# Nanobody designs against the acetyltransferase NatE

The target was the eukaryotic N-terminal methionine N(alpha)-acetyltransferase NatE.

Target sequence: MTRGNTELGEVTHHNIKQLKKLNQVVFPVSYNDKFYKDVLEVGELAKLAYFNDIVVGAVCCRIDVSENQRRLYIMTLGVLAPYRRYGIGTVMLEHVLKICEQDGNFDNVYLHVQVNNDSAIKFYENFGFEIVERKQNYYKRIEPADAFVLQKTFKK

Starting nanobody, numbered sequentially along the chain: DVQLVESGGGSVQAGGSLRLSCAASGRTSTIWEMAWFRQAPGKEREFVVAINLYIDEASYADSVKGRFTISVDNAKDTVYLQMNSLKPEDTAVYYCAAAIFVSRSLSSYNYWGLGTQVTVSS

A model of the two together, with the target as the first chain:
Amino acid sequence: MTRGNTELGEVTHHNIKQLKKLNQVVFPVSYNDKFYKDVLEVGELAKLAYFNDIVVGAVCCRIDVSENQRRLYIMTLGVLAPYRRYGIGTVMLEHVLKICEQDGNFDNVYLHVQVNNDSAIKFYENFGFEIVERKQNYYKRIEPADAFVLQKTFKK
Amino acid sequence: DVQLVESGGGSVQAGGSLRLSCAASGRTSTIWEMAWFRQAPGKEREFVVAINLYIDEASYADSVKGRFTISVDNAKDTVYLQMNSLKPEDTAVYYCAAAIFVSRSLSSYNYWGLGTQVTVSS
């Protein structure tokens, strides 16, 4: 559901500080300078979400390539708390899934979430993600420390 | 490309300590996790420890928890493994590995060092 004007924009050297401030507010872990340097190199896999011209959310992904799999990893996807009921997360996740659909060569898309993050788990499950693994003690500085791996597998 | 070079291996008596180093060079921004694995004679390669380079957090195999500590020197693109209270069963070739996502699976690591021998005598 979208109310108001929700638009996605590029992450650039001019707005990277806005992404950093957003992530510091939204996520319980701190991403370091390497993360932001790498995000500037991923093109359409990183987007800021604007709601009525205000930056209120962001998504950052990278491509994981191994011998037998090509996967998309969602590193971060988040929306400022006051704006979470306006469908902004859906716009961002649909953008990511559209990239996967148009590409056609991804085996799956996946991410980690804290095991107690019921709202995030429900959000991703509504898009066909499944819990495929539990990683014990994945986080060192927050509780609970365990993460679920959520994965959406694509039919080819 | 990324290249990984291990150093610091050697022989030590049980109860002793060693510090392994893994220097990464090239485009280190293509990886976001580094790990140590080890392989004892006649056994399969096993996970020891991994560190997530975006959030600076590490996960240890149960067999080494409390004895081994991983650390990162970002200025040198080098990862260290401090191994304390060494036991004969820690004897193995230790491999540094780098991956583009969080995983403990060998198939998930794209770059490997040549390994460094650690021998712990009774």

All structures and binding outcomes here are computed predictions, and none was measured in an experiment.

## 1. I55F

The CDR2 mutation I55F scored about level with the starting design, which remained the reference. Like Ile55, Phe55 packed against Val29 and Tyr31 in a target loop, and it also reached target Tyr138. The pose shifted and binder Tyr54 gained packing on target Arg62, but the added contact brought no net predicted benefit.

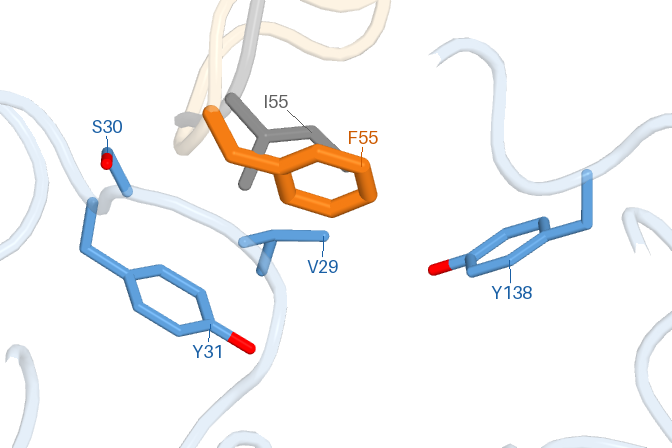
I55F, with the old side chain in gray, the new one in orange, and target Val29, Ser30, Tyr31 and Tyr138 in blue. Here and below, any dashes link polar atoms that lie close in one sampled model; only those that persist from model to model count as bonds in the text.

## 2. I55E

With I55E, the model found binding about as likely as before, and the reference was unchanged. Glu55 kept the packing on target Val29, lost Tyr31 and formed a backbone hydrogen bond with target Asn32. The pose again shifted, with binder Tyr54 packing on target Arg62. Position 55 apparently did not require a hydrophobic residue.

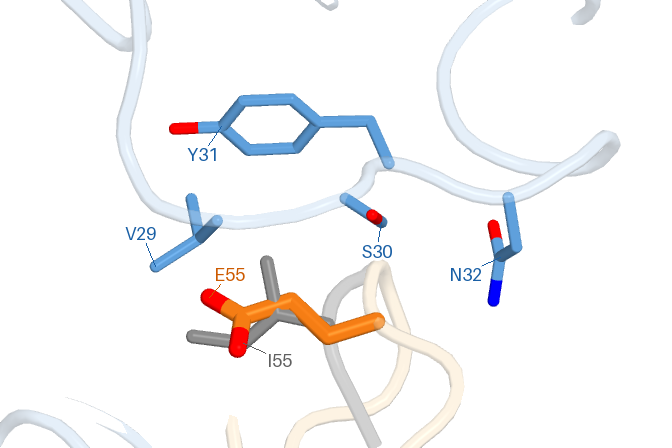
I55E beside target Val29, Ser30, Tyr31 and Asn32.

## 3. Y54K

Y54K, in CDR2, was far inferior by the score and was discarded. Tyr54 had packed against Lys34, Phe35 and Asp38 of a target helix and Met75 of a strand. It had also hydrogen-bonded to target Asp38 and Arg62 and, through its backbone, to Asn32. The lysine design could not be placed reliably, suggesting that a flexible, positive side chain could not replace the ring between target Lys34 and Arg62.

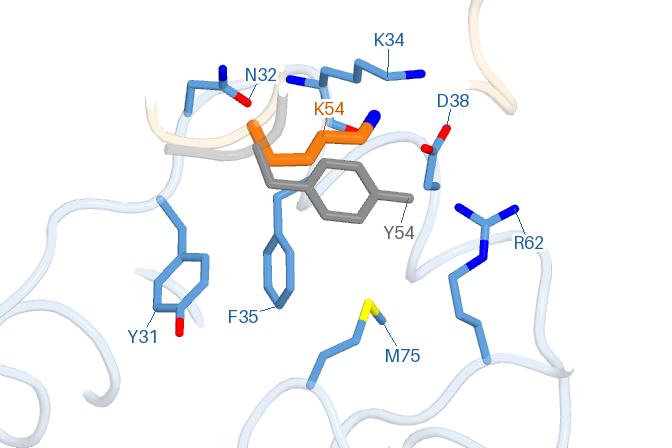
Y54K laid onto the earlier pose, with target Asn32, Lys34, Phe35, Asp38, Arg62 and Met75.

## 4. V102A

The CDR3 mutation V102A made the nanobody more likely to bind, by the model, and this design became the reference. Val102 had packed on target Tyr138, whereas Ala102 made no persistent contact, and binder Tyr54 lost its packing on target Met75. These losses did not explain the improvement, although a smaller side chain may have let CDR3 settle more easily.

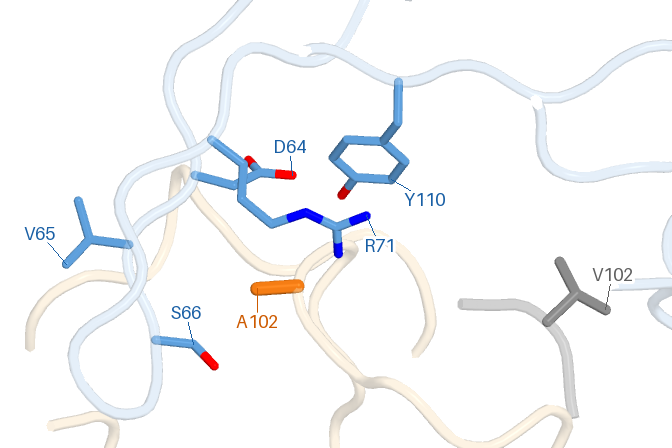
V102A, with the old binder laid onto the new pose, near target Asp64, Val65, Ser66, Arg71 and Tyr110.

## 5. Y54D

By the model, Y54D was much less likely to bind than the reference and was not kept. No dependable pose emerged. Aspartate is probably too short to reproduce the tyrosine's packing on the target helix, and it may have brought a negative charge near target Asp38.

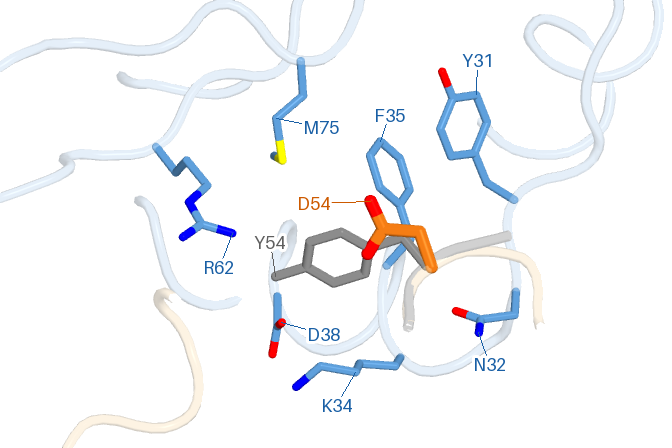
Y54D laid onto the earlier pose, with target Asn32, Lys34, Phe35, Asp38 and Arg62.

## 6. E57K

Reversing a CDR2 charge with E57K gave a far inferior score, so the reference stood. Glu57 had packed on Lys140 and Arg141 in a target loop and formed a salt bridge with Arg141. Lys57 still lay against Arg141, but now as a like charge. Exchanging attraction for repulsion was the likely cause.

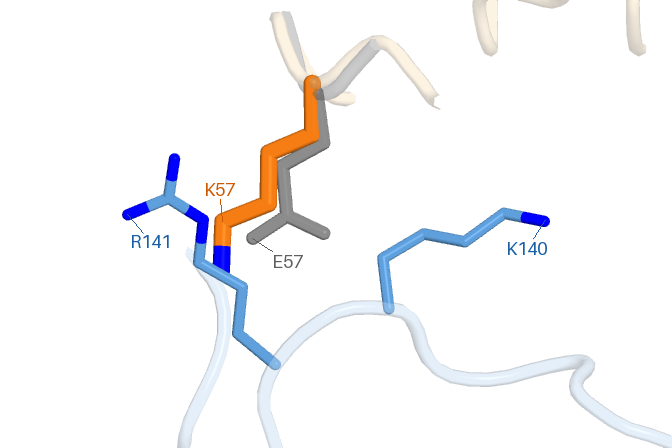
E57K beside target Lys140 and Arg141.

## 7. Y54H

The Y54H design was far less likely to bind, by the model, and was set aside. Its placement on the target was uncertain. Histidine is aromatic and can form hydrogen bonds, but it presumably lacked the reach that let Tyr54 engage target Asp38 and Arg62.

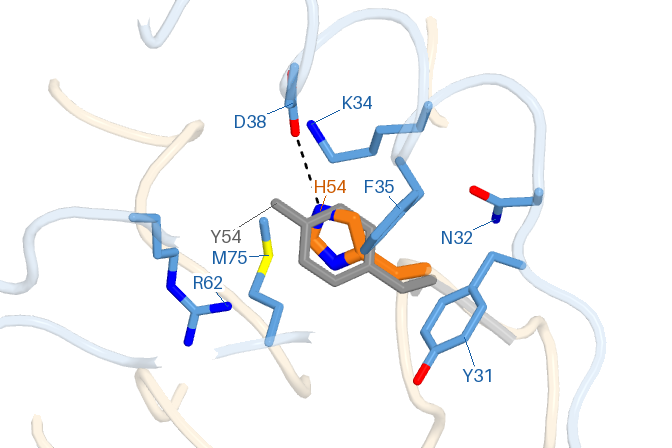
Y54H with target Asn32, Lys34, Phe35, Asp38 and Arg62.

## 8. L106E

L106E, in CDR3, was comparable to the reference by the score and was not carried forward. Neither leucine nor glutamate touched the target consistently, which probably explains why so large a chemical change mattered so little.

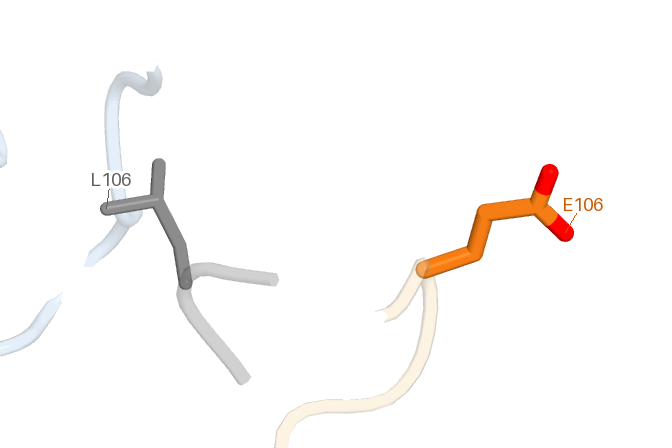
L106E, with the old binder laid onto the new pose and no target residue close enough to draw.

## 9. Y54F

Y54F proved far inferior by the score and was rejected. Phenylalanine differs from tyrosine only in lacking the hydroxyl, yet the model found no reliable pose. The ring alone therefore seemed insufficient, pointing to the hydroxyl's bonds with target Asp38 and Arg62 as an anchor of the interface.

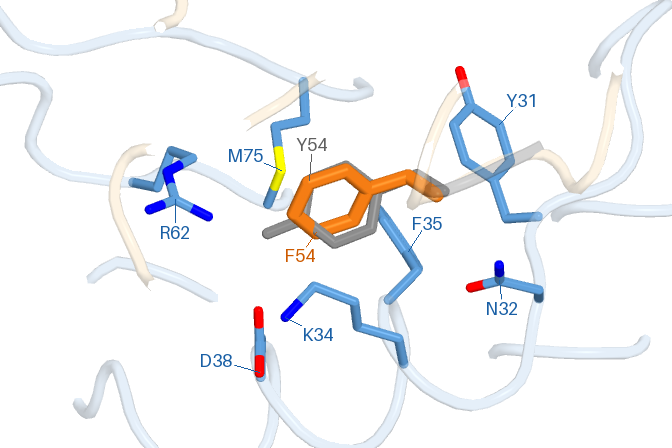
Y54F with target Asn32, Lys34, Phe35, Asp38 and Arg62.

## 10. E33Q + I55Y

Together, E33Q + I55Y made binding much less likely, by the model, and neither was kept. In CDR1, Glu33 had only grazed target Lys140, and Gln33 made no lasting contact. Tyr55 retained the packing on target Val29 and Tyr31, while binder Tyr54 regained target Met75. These small changes did not account for the large decline, and the mutations' effects could not be separated.

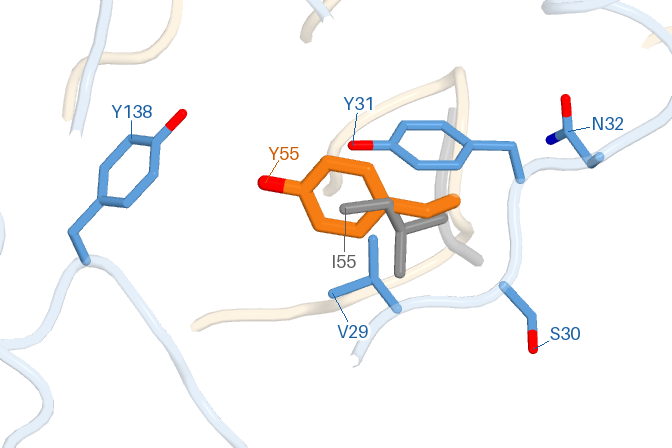
I55Y beside target Val29, Ser30, Tyr31, Asn32 and Tyr138.

## 11. I55T

I55T was superior by the score and joined V102A in the new reference. Thr55 packed on target Val29 and Tyr31, as isoleucine had. Binder Tyr54 added packing on target Arg62 and Met75, and Phe101 in CDR3 on target Arg71. Threonine is branched like isoleucine but smaller and more polar, and it may have preserved the loop contact while letting other residues seat more closely.

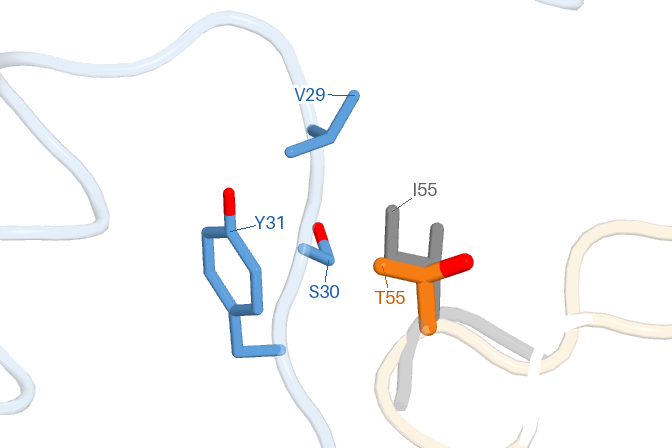
I55T beside target Val29, Ser30 and Tyr31.

## 12. W32V

The model rated the CDR1 mutation W32V less likely to bind, and it was dropped. Trp32 had lain across Arg62, Tyr73 and Met75 on the target's strands, whereas Val32 only brushed Arg62. Binder Ile100 lost a backbone hydrogen bond to target Arg62, and binder Ser29 gained one. Valine was probably too small to cover this surface.

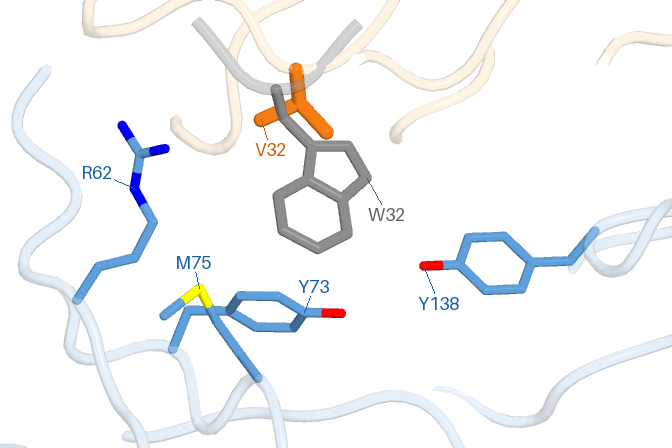
W32V with target Arg62, Tyr73, Met75 and Tyr138.

## 13. L53I + S108R

The pair L53I + S108R was inferior by the score and left the reference in place. In CDR2, Ile53 kept leucine's backbone hydrogen bond to target Asn32 and its packing on Lys34. In CDR3, Arg108 formed a salt bridge with target Asp64, where serine had made no stable contact.

However, the pose shifted. Binder Phe101 gained packing on target Arg62, but binder Thr30 lost its backbone bond to that residue, and Trp32 left target Tyr73 and Met75. The CDR1 losses may have outweighed the salt bridge, though neither mutation was tested alone.

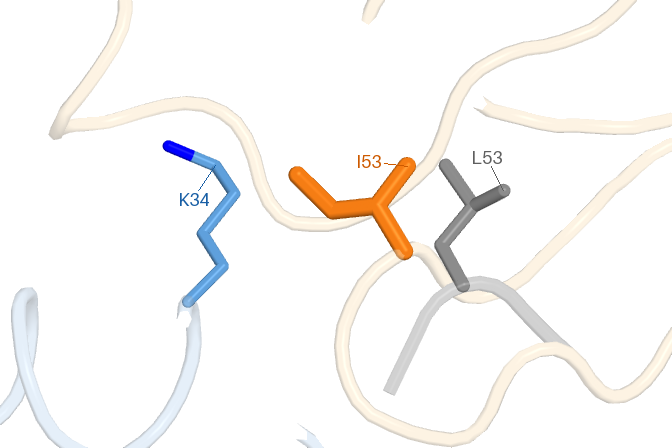
L53I beside target Lys34.

## 14. I31Y + A58T

Combining I31Y + A58T lowered the modelled likelihood of binding, and neither was retained. Both positions were peripheral: Ile31 in CDR1 had skimmed target Lys34 and Arg62, Tyr31 skimmed only Arg62, and residue 58 in CDR2 stayed in marginal contact with target Lys140.

The pose moved, taking binder Phe101 from target Asp64 to Tyr73 and His112. Target Arg62 lost packing from binder Tyr54 and a backbone bond from Ile100, while gaining one from Ser29. This rearrangement may explain the decline, but could not be assigned to either mutation.

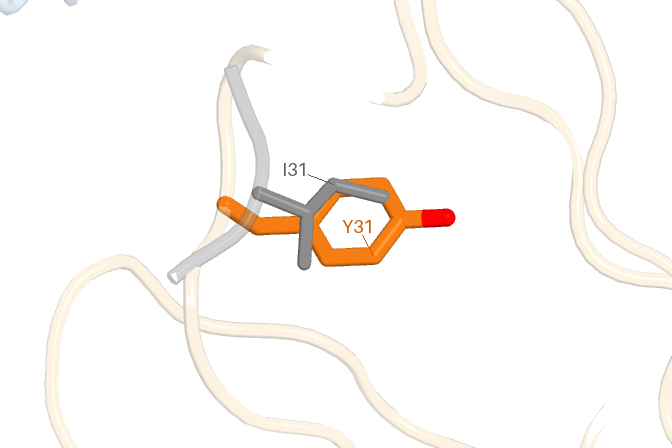
I31Y, with no target residue close enough to draw.

## 15. T55S

By the score, T55S was inferior, so threonine stayed. Thr55 had packed on target Val29 and Tyr31, but Ser55 made only glancing contact with Val29, Ser30 and Asn32. Binder Tyr54 also lost target Met75. Threonine's methyl group thus appeared to supply packing that the hydroxyl alone could not.

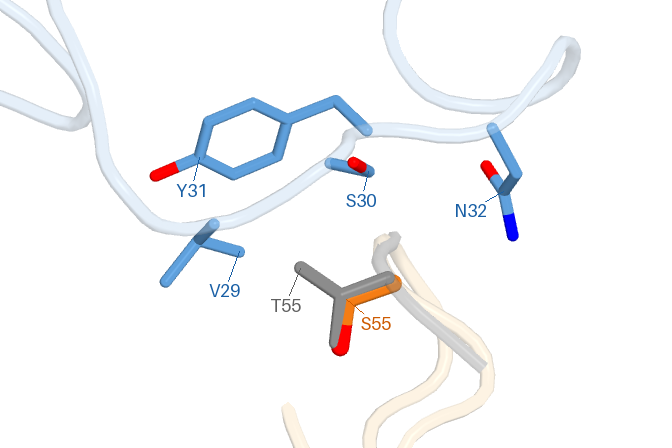
T55S beside target Val29, Ser30, Tyr31 and Asn32.

## 16. Y54V + T55D

Y54V + T55D was far less likely to bind, by the model, and was discarded. No trustworthy pose remained to replace the contacts of Tyr54 with the target helix and Arg62, or of Thr55 with the target loop. Losing the tyrosine was probably sufficient, given the earlier mutations there, so little could be inferred about Asp55.

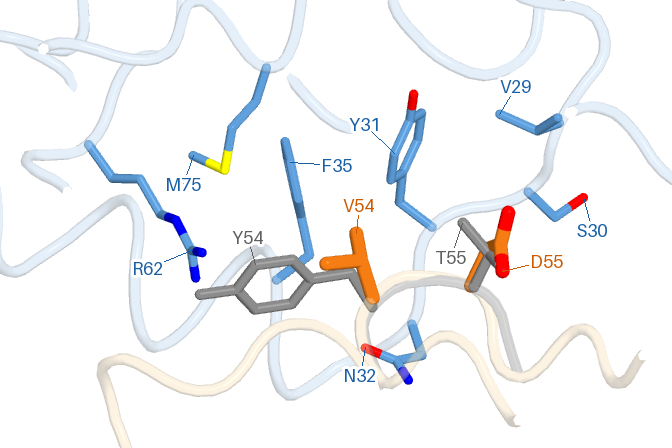
Y54V + T55D laid onto the earlier pose, with target Val29, Tyr31, Asn32, Phe35, Arg62 and Met75.

## 17. E57D + S103D

The E57D + S103D design was superior by the score and became the reference. Asp57 preserved glutamate's charge and its packing on target Lys140, although binder Ser59 lost contact with that lysine. In CDR3, Ser103 had hydrogen-bonded to target Lys135. Asp103 instead formed a salt bridge with Arg71 and packed on Tyr110 and Val149, all on target strands. These contacts plausibly outweighed its proximity to the like charge of target Glu133, but neither mutation was isolated.

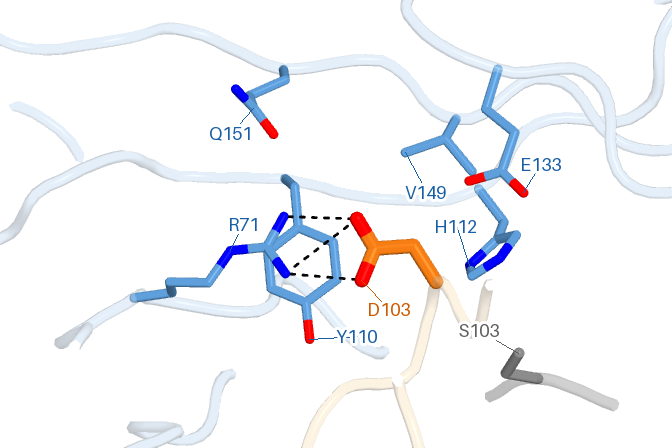
S103D, with the old binder laid onto the new pose, near target Arg71, Tyr110, Glu133 and Val149.

## The best design

The best design carried I55T + E57D + V102A + S103D. It was far superior to the starting nanobody by the score, and its interface was predicted with confidence.

Final sequence: DVQLVESGGGSVQAGGSLRLSCAASGRTSTIWEMAWFRQAPGKEREFVVAINLYTDDASYADSVKGRFTISVDNAKDTVYLQMNSLKPEDTAVYYCAAAIFADRSLSSYNYWGLGTQVTVSS

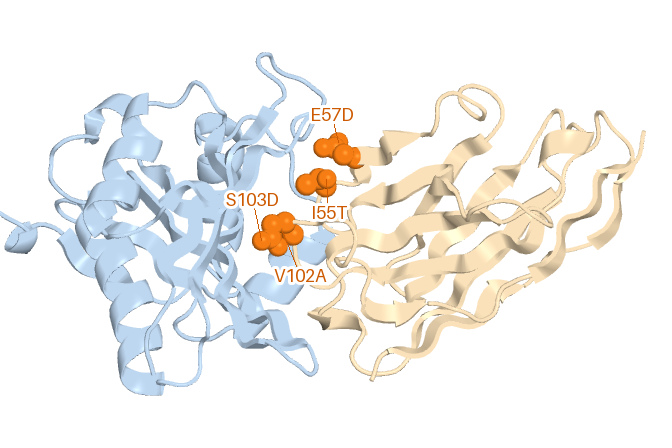
The final complex, with the target in pale blue, the binder in pale orange and the mutated side chains as orange spheres.

## What the predictions favored

Above all, the predictions favored tyrosine at binder position 54, with its ring against the target helix and its hydroxyl bonded to target Asp38 and Arg62. Every replacement, even phenylalanine, was far inferior by the score. Nearby, the model preferred threonine at binder position 55 against target Val29 and Tyr31, an acidic residue at 57 by target Lys140, and bulky tryptophan at 32 over target Arg62, Tyr73 and Met75.

In CDR3 of the best design, Ile100 and Phe101 packed around target Asp64 and Ser66. A small residue was favored at binder position 102, where alanine finally lay against target Tyr73 and Tyr110. Asp103 complemented target Arg71, although its benefit was seen only together with E57D.

The predictions argued against a positive charge at binder position 57, serine at 55 and a small side chain at 32. Added contacts alone were a poor guide, since no design with a noted shift in pose improved on its reference.